Substitutions in a nanobody against a bacterial plasmid stabilization protein

The nanobody covers a largely helical surface of a bacterial plasmid stabilization protein, where a row of leucines lies between an N-terminal strand and a pair of lysines. All structures and binding effects described here are computed, and none is measured.

Target sequence: MNIRLLEPAQTELDGAIEWYASQAPGLGQAFLLETLKTLKLISQFPNAWHPLSPTLRRCRLNRFPYSIIYSADESDLLVIAVAHQHRKPQYWKNRVQAR

Starting nanobody: QVQLVESGGGLVQAGGSLRLSCAASGATDDIDILTWFRQAPGKEREFVAAVLVDINFSTYLPSVKGRFTISRDNAKNTVYLQMSSLKPEDTAVYYCGGVDLDQKPYSLEPNYWGQGTQVTVSS

Computed backbone of the complex, before any changes:
Amino acid sequence: MNIRLLEPAQTELDGAIEWYASQAPGLGQAFLLETLKTLKLISQFPNAWHPLSPTLRRCRLNRFPYSIIYSADESDLLVIAVAHQHRKPQYWKNRVQAR
Amino acid sequence: QVQLVESGGGLVQAGGSLRLSCAASGATDDIDILTWFRQAPGKEREFVAAVLVDINFSTYLPSVKGRFTISRDNAKNTVYLQMSSLKPEDTAVYYCGGVDLDQKPYSLEPNYWGQGTQVTVSS
Repeated sequence: MNIRLLEPAQTELDGAIEWYASQAPGLGQAFLLETLKTLKLISQFPNAWHPLSPTLRRCRLNRFPYSIIYSADESDLLVIAVAHQHRKPQYWKNRVQAR
Repeated sequence: QVQLVESGGGLVQAGGSLRLSCAASGATDDIDILTWFRQAPGKEREFVAAVLVDINFSTYLPSVKGRFTISRDNAKNTVYLQMSSLKPEDTAVYYCGGVDLDQKPYSLEPNYWGQGTQVTVSS
């Protein structure tokens, strides 16, 4: 399964890593680790996580208030957002329409 | 029982390129993440790049994003770090690492380390 992030999702991932790294030693790496573990789980079980629509799902990170918003088919996993739980619901919805 | 051997380091002028290689051998089936770390003189070892083995997803230290690319050759059981637009601050010993998440579920610090390869970027 091939994983890709939309540019805004990549920006969100990078920004979160940098923010946590500035808060405490090792915390940016811990966020990165939990992101990688979540992507691995999604790739293994792409249909196991909370559905948001017929094509979109959400999988929550362990230990951090973030979720991966994604779509998947048989061969590809597209990350739409790396979403903090306190963002407005569905703030990423225009990313799917603009694809 | 995993052995990691780095190669490809050397001396290069600023703006130049190098490709580091890391050959993995032994019981590699349990490795979930392949990593590159680096350590400059007098500094702590820092994360550079990682790839998820099963799905070939890669991520990077922000300061090297766009300049460095991690990749994997499944047939050769080898991970690479292509470095371009090198700067003097990239000078360090570069280490290949392997993470087994079953053994270290809460740490990105590798279970297995190579011996390191020196990269020196001159101005």

Residues are numbered sequentially along each chain, without an antibody numbering scheme. Each design is compared with the reference, the best binder so far, which is initially the starting nanobody.

The first design is F57M + L108F. The binder's F57, in CDR2, rests against target I3, L5, L36 and L39, and its L108, in CDR3, against target L32. In this model, the pair appears to leave the binder much worse at binding. No reliable pose emerges. Losing one ring and adding another may spoil the hydrophobic fit, but the two effects cannot be separated.

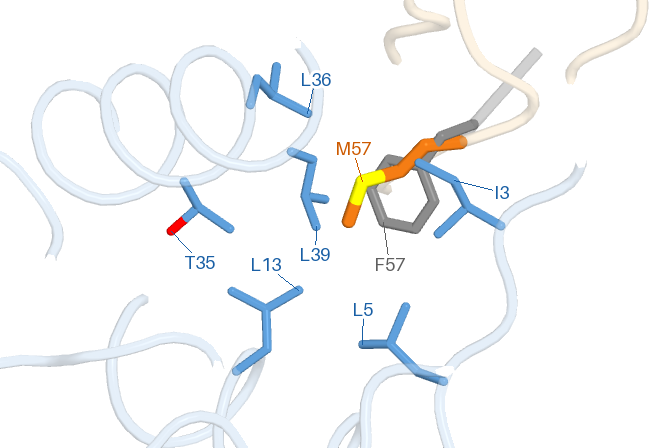
F57M overlaid on the earlier pose near target I3, L5, L36 and L39, with the old side chain gray, the new one orange and target residues blue. Only one of the repeated predictions is pictured each time, with dashes for its possible hydrogen bonds; the text counts only contacts that most of the models share.

L52Y replaces a CDR2 leucine that touches target L36. The binder bearing it is predicted to engage the target far less tightly than the reference does. It cannot be placed with confidence, so any explanation is tentative, but a polar hydroxyl may be hard to accommodate here.

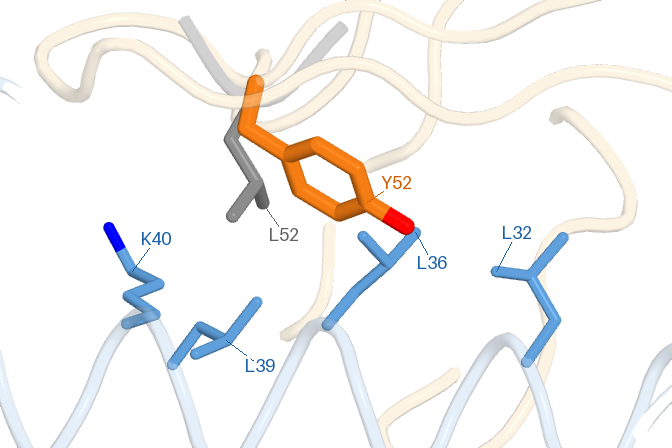
L52Y overlaid on the earlier pose near target L32, L36, L39 and K40.

L52S puts a small polar residue at the same position against target L36. This binder is computed to bind more weakly than the reference. Serine still reaches L36, but the pose moves and binder D54 loses its salt bridge to target K40. Serine probably offers too little nonpolar surface to hold the loop in place.

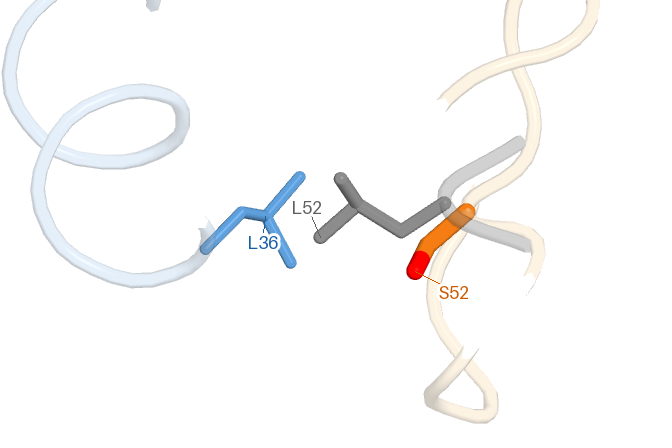
L52S beside target L36, with the old binder overlaid on the new pose.

I55V shortens a CDR2 residue that contacts target I3 and S43. The substitution is predicted to be favorable for binding, and this design becomes the reference. Valine keeps I3 and lets go of S43. The contacts alone do not explain the gain, though a smaller side chain that is still branched and nonpolar may sit more easily beside the target's strand.

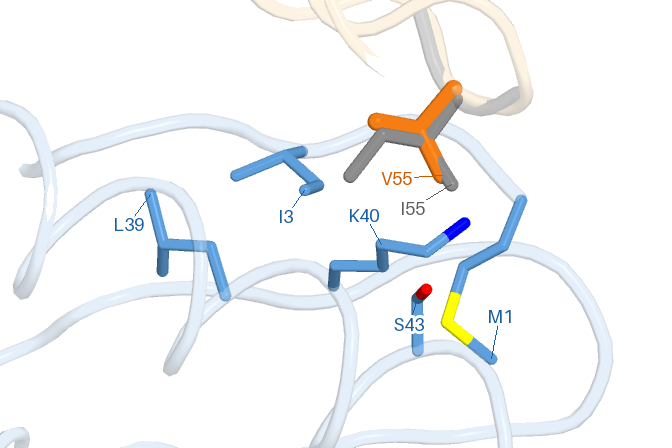
I55V among target M1, I3, L39, K40 and S43.

L52F + Y106T changes the binder's leucine against target L36 and a CDR3 tyrosine against target R63. In the model, the pair leaves the binder better at binding, and both substitutions join I55V in the new reference. F52 spans target L36 and K40, while T106 makes a backbone hydrogen bond to R63. Binder N56 gains a backbone hydrogen bond with target I3, V55 regains target S43, and P105 trades its bond to target K37 for contact with target L33. The ring plausibly covers both the leucine and the lysine's nonpolar stem, but neither substitution can take the credit alone.

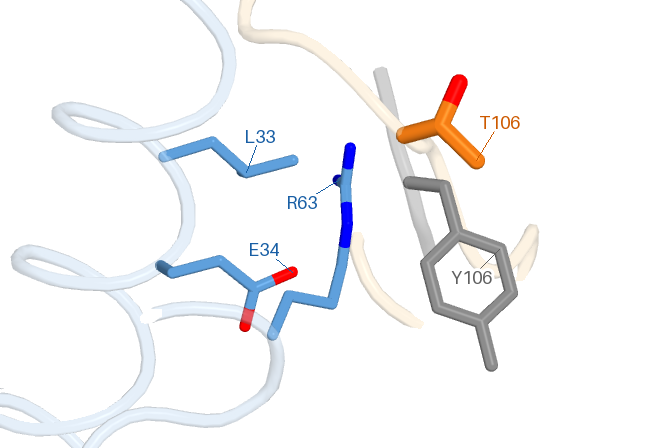
Y106T near target L33, E34 and R63.

F57Y + L101M alters the binder's ring against target I3, L5, L36 and L39, and a CDR3 leucine against target K37 and K40. This binder is expected to engage the target less tightly than the reference. Y57 keeps the same neighbors, while M101 exchanges K40 for target L33. A hydroxyl among nonpolar residues or the lost cover over K40 could be responsible.

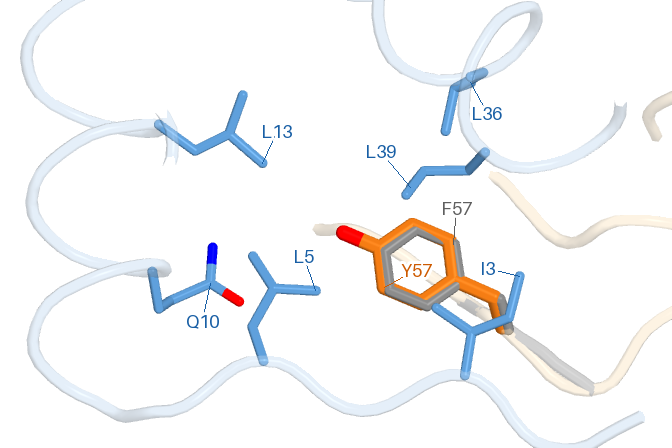
F57Y among target I3, L5, Q10, L13, L36 and L39.

Next comes V55T + S107T. The binder's V55 touches target I3 and S43, and its S107, in CDR3, grazes target G26, Q29, A30 and L33. This design is predicted to bind far more weakly than the reference. T55 retains only I3, and T107 only brushes L33. The D54 bridge to target K40 disappears, as do binder N56's hydrogen bonds to target M1 and N2. Added polarity at 55 or branching at 107 may unsettle the loops.

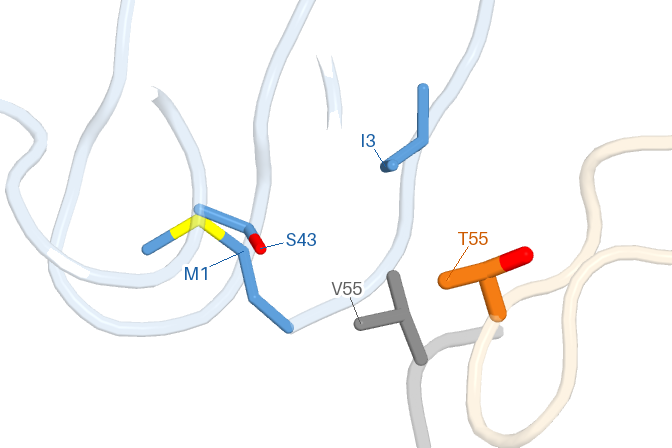
V55T near target M1, I3 and S43.

F52Y adds a hydroxyl to the binder's ring that lies over target L36 and K40. It is computed to be strongly unfavorable for binding. The pose changes, Y52 keeps only L36, and K40 pairs with binder D102 instead of D54. Since the hydroxyl is the only difference, the site appears to accept a ring but not its polar tip, consistent with L52Y.

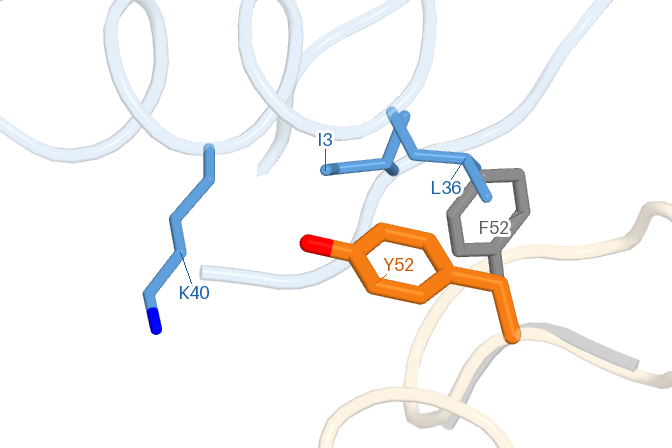
F52Y near target I3, L36 and K40, with the old binder overlaid on the new pose.

T106D + S107N changes the binder's threonine bonded to target R63 and the serine skimming target G26, Q29, A30 and L33. In this model, the binder appears much worse at binding. Despite its charge, D106 forms no salt bridge with R63 and only grazes L33, while N107 leans on Q29. The binder repositions, and both F52 and D54 lose target K40. A nearby opposite charge seems to be of little use without suitable geometry.

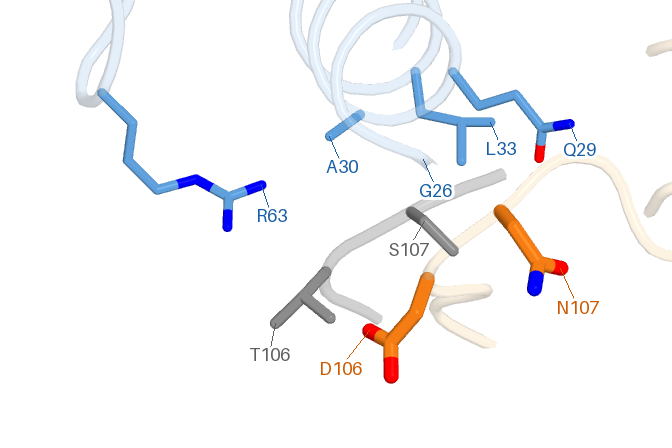
T106D + S107N near target G26, Q29, A30, L33 and R63.

S107F + L108I replaces that lightly contacting serine and the binder's leucine that now spans target Q29, L32, L33 and L36. The resulting binder is predicted to hold the target far less tightly than the reference does. F107 meets target G26 and A30, but I108 keeps only L33, and binder T106 loses its bond to target R63. The ring may push the loop away, or isoleucine's earlier branching may limit its reach.

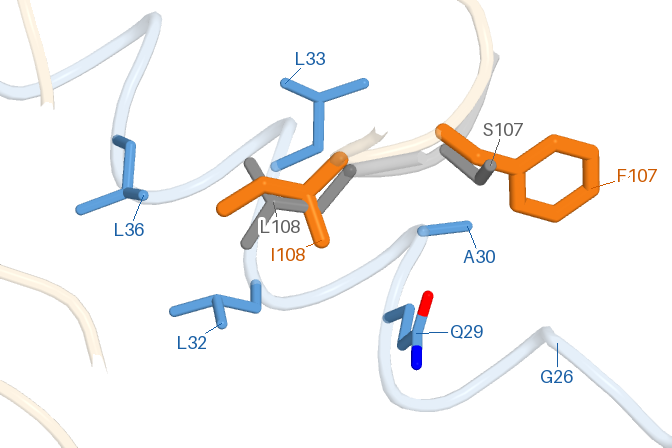
S107F + L108I near target G26, Q29, A30, L32, L33 and L36.

F57W + T106H enlarges the binder's ring against target I3, L5, L36 and L39 and replaces the threonine bonded to target R63. This design is computed to bind far more weakly than the reference. In a shifted pose, W57 lies against target Q10, L13, D14, I17 and L32 and hydrogen-bonds to D14, while H106 only skims target L33. Binder F52 and D54 lose target K40. Tryptophan may be too large for the original site, though histidine could also contribute.

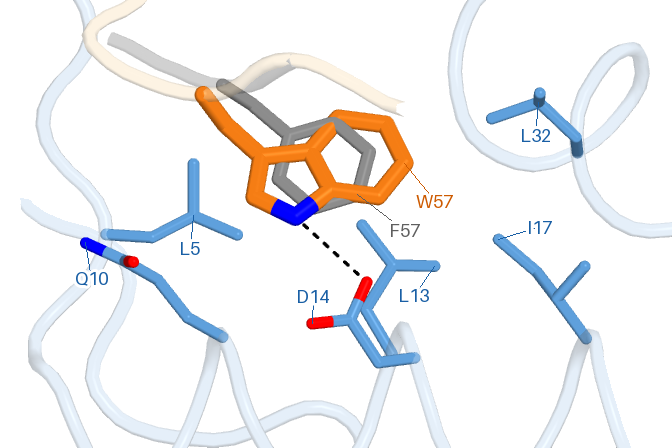
F57W among target L5, Q10, L13, D14, I17 and L32, with the old binder overlaid on the new pose.

D32I + F52K replaces the binder's CDR1 aspartate, which forms a salt bridge with target K40, and its ring over target L36 and K40. The pair is predicted to be strongly unfavorable for binding. The model finds no dependable placement. Removing a negative charge and adding a positive one beside K40 would plausibly turn attraction into repulsion.

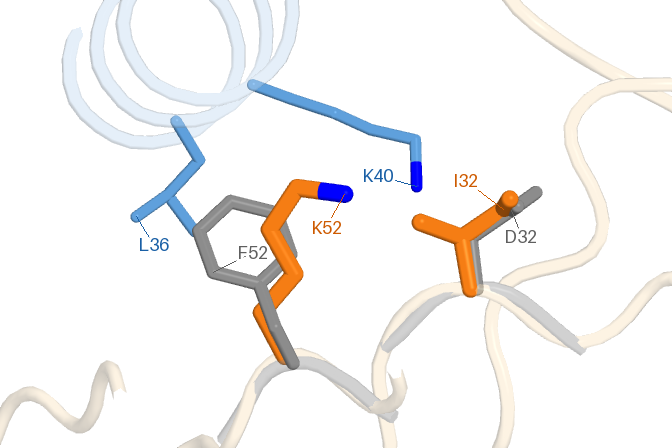
D32I + F52K overlaid on the earlier pose near target L36 and K40.

V55Q puts a longer, polar side chain where the binder's valine meets target I3 and S43. In the model, it leaves the binder much worse at binding. Q55 keeps only I3, binder D54 loses its bridge to target K40, and binder L108 loses target L36. The amide probably fits poorly where a compact nonpolar group sat.

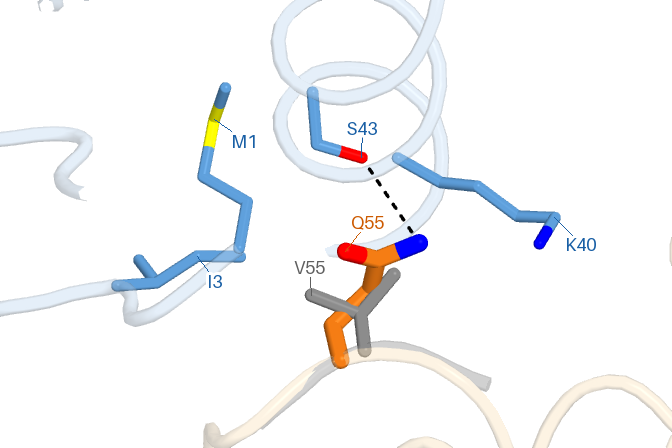
V55Q near target M1, I3, K40 and S43.

S107G removes the binder side chain that lightly touches target G26, Q29, A30 and L33. This binder is expected to engage the target less tightly than the reference. Glycine still grazes all but G26, so the contacts explain little. A more flexible loop is one possible cost.

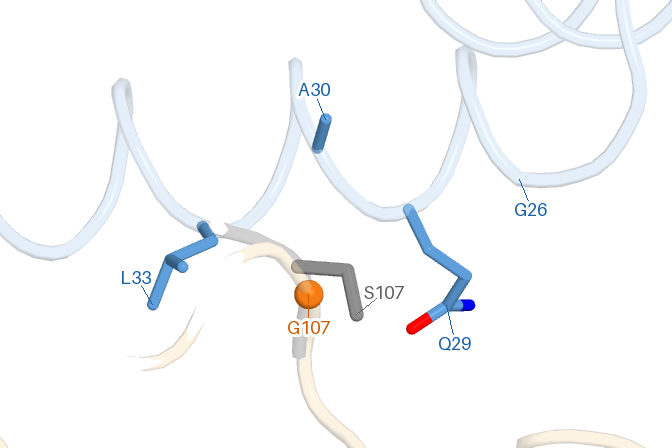
S107G near target G26, Q29, A30 and L33.

S107A removes only the hydroxyl from the same serine. This design is predicted to bind more weakly than the reference. A107 brushes target Q29 and L33, and salt bridges are lost between binder D54 and target K40 and between binder K65 and target D14. Together with the glycine result, this suggests that the hydroxyl helps position the loop.

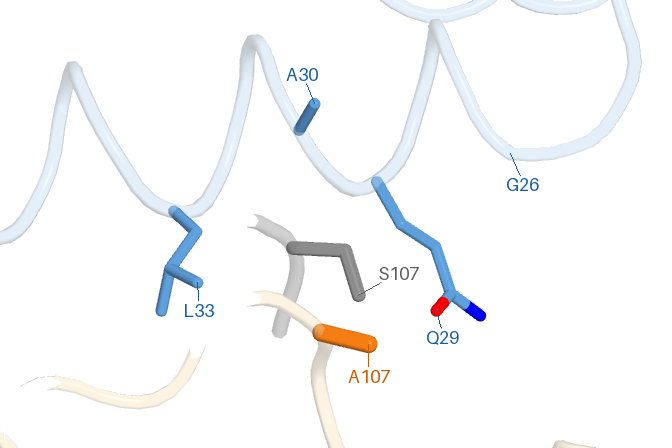
S107A near target G26, Q29, A30 and L33.

S107H places a polar ring at this lightly contacting position. It is computed to be strongly unfavorable for binding. H107 only skims target L33 and the binder moves, losing the F47 contact with target L32 and the D54 bridge to target K40. There is probably little room here for more than serine.

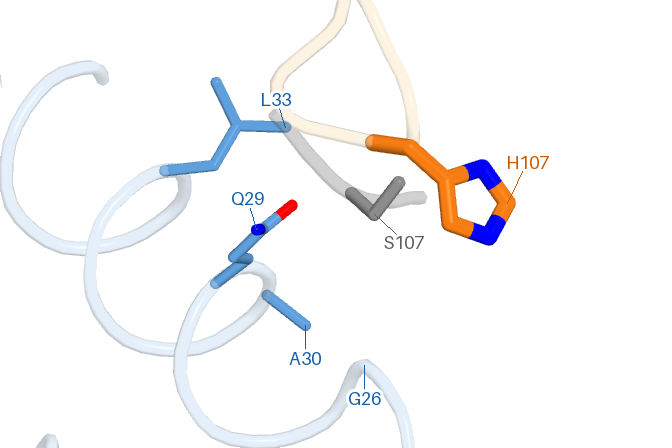
S107H near target G26, Q29, A30 and L33.

I33V + V55N shortens the binder's CDR1 isoleucine against target L36 and puts an amide where its valine meets target I3 and S43. In this model, the pair appears to leave the binder worse at binding. V33 hardly reaches L36, N55 keeps only I3, and binder F52 and D54 lose target K40. Both thinner packing and added polarity may contribute.

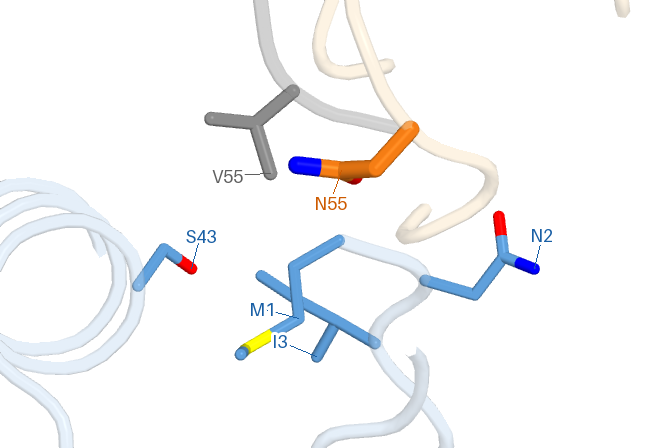
V55N near target M1, N2, I3 and S43.

The best design overall carries L52F + I55V + Y106T. It is predicted to bind far better than the starting nanobody, with a confidently modelled interface.

Final nanobody: QVQLVESGGGLVQAGGSLRLSCAASGATDDIDILTWFRQAPGKEREFVAAVFVDVNFSTYLPSVKGRFTISRDNAKNTVYLQMSSLKPEDTAVYYCGGVDLDQKPTSLEPNYWGQGTQVTVSS

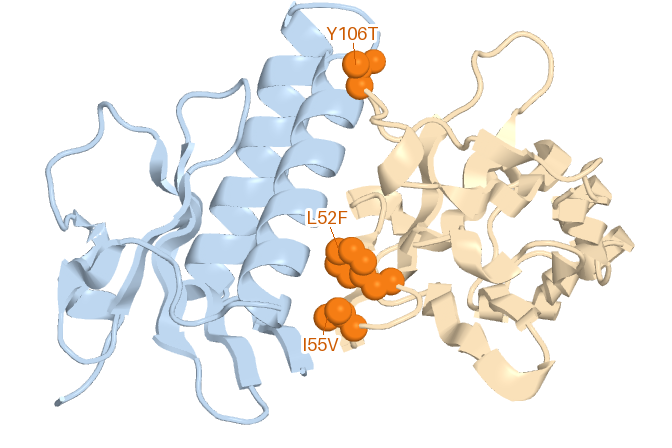
The final complex, with the target pale blue, the binder pale orange and the side chains that differ from the start as orange spheres.

The predictions favor a binder that covers the target's leucines with closely fitted nonpolar side chains: F57 against target I3, L5, L36 and L39, F52 over target L36 and K40, I33 against target L36, and L108 along the helix from target Q29 to L36. They also favor acidic D32 and D54 beside target K40, and loss of the D54 bridge recurs among designs predicted to be weaker. At the edges, the preferred binder has a compact nonpolar V55, N56 hydrogen-bonding to the target's N-terminus, T106 by target R63, and serine at 107, where slight contact does not mean freedom to substitute.

The predictions disfavor tyrosine or serine at binder position 52, polar residues at 55, and either enlarging or trimming S107. Changing F57 or L108, or reversing the charge near target K40, also looks costly, although that evidence comes only from paired substitutions.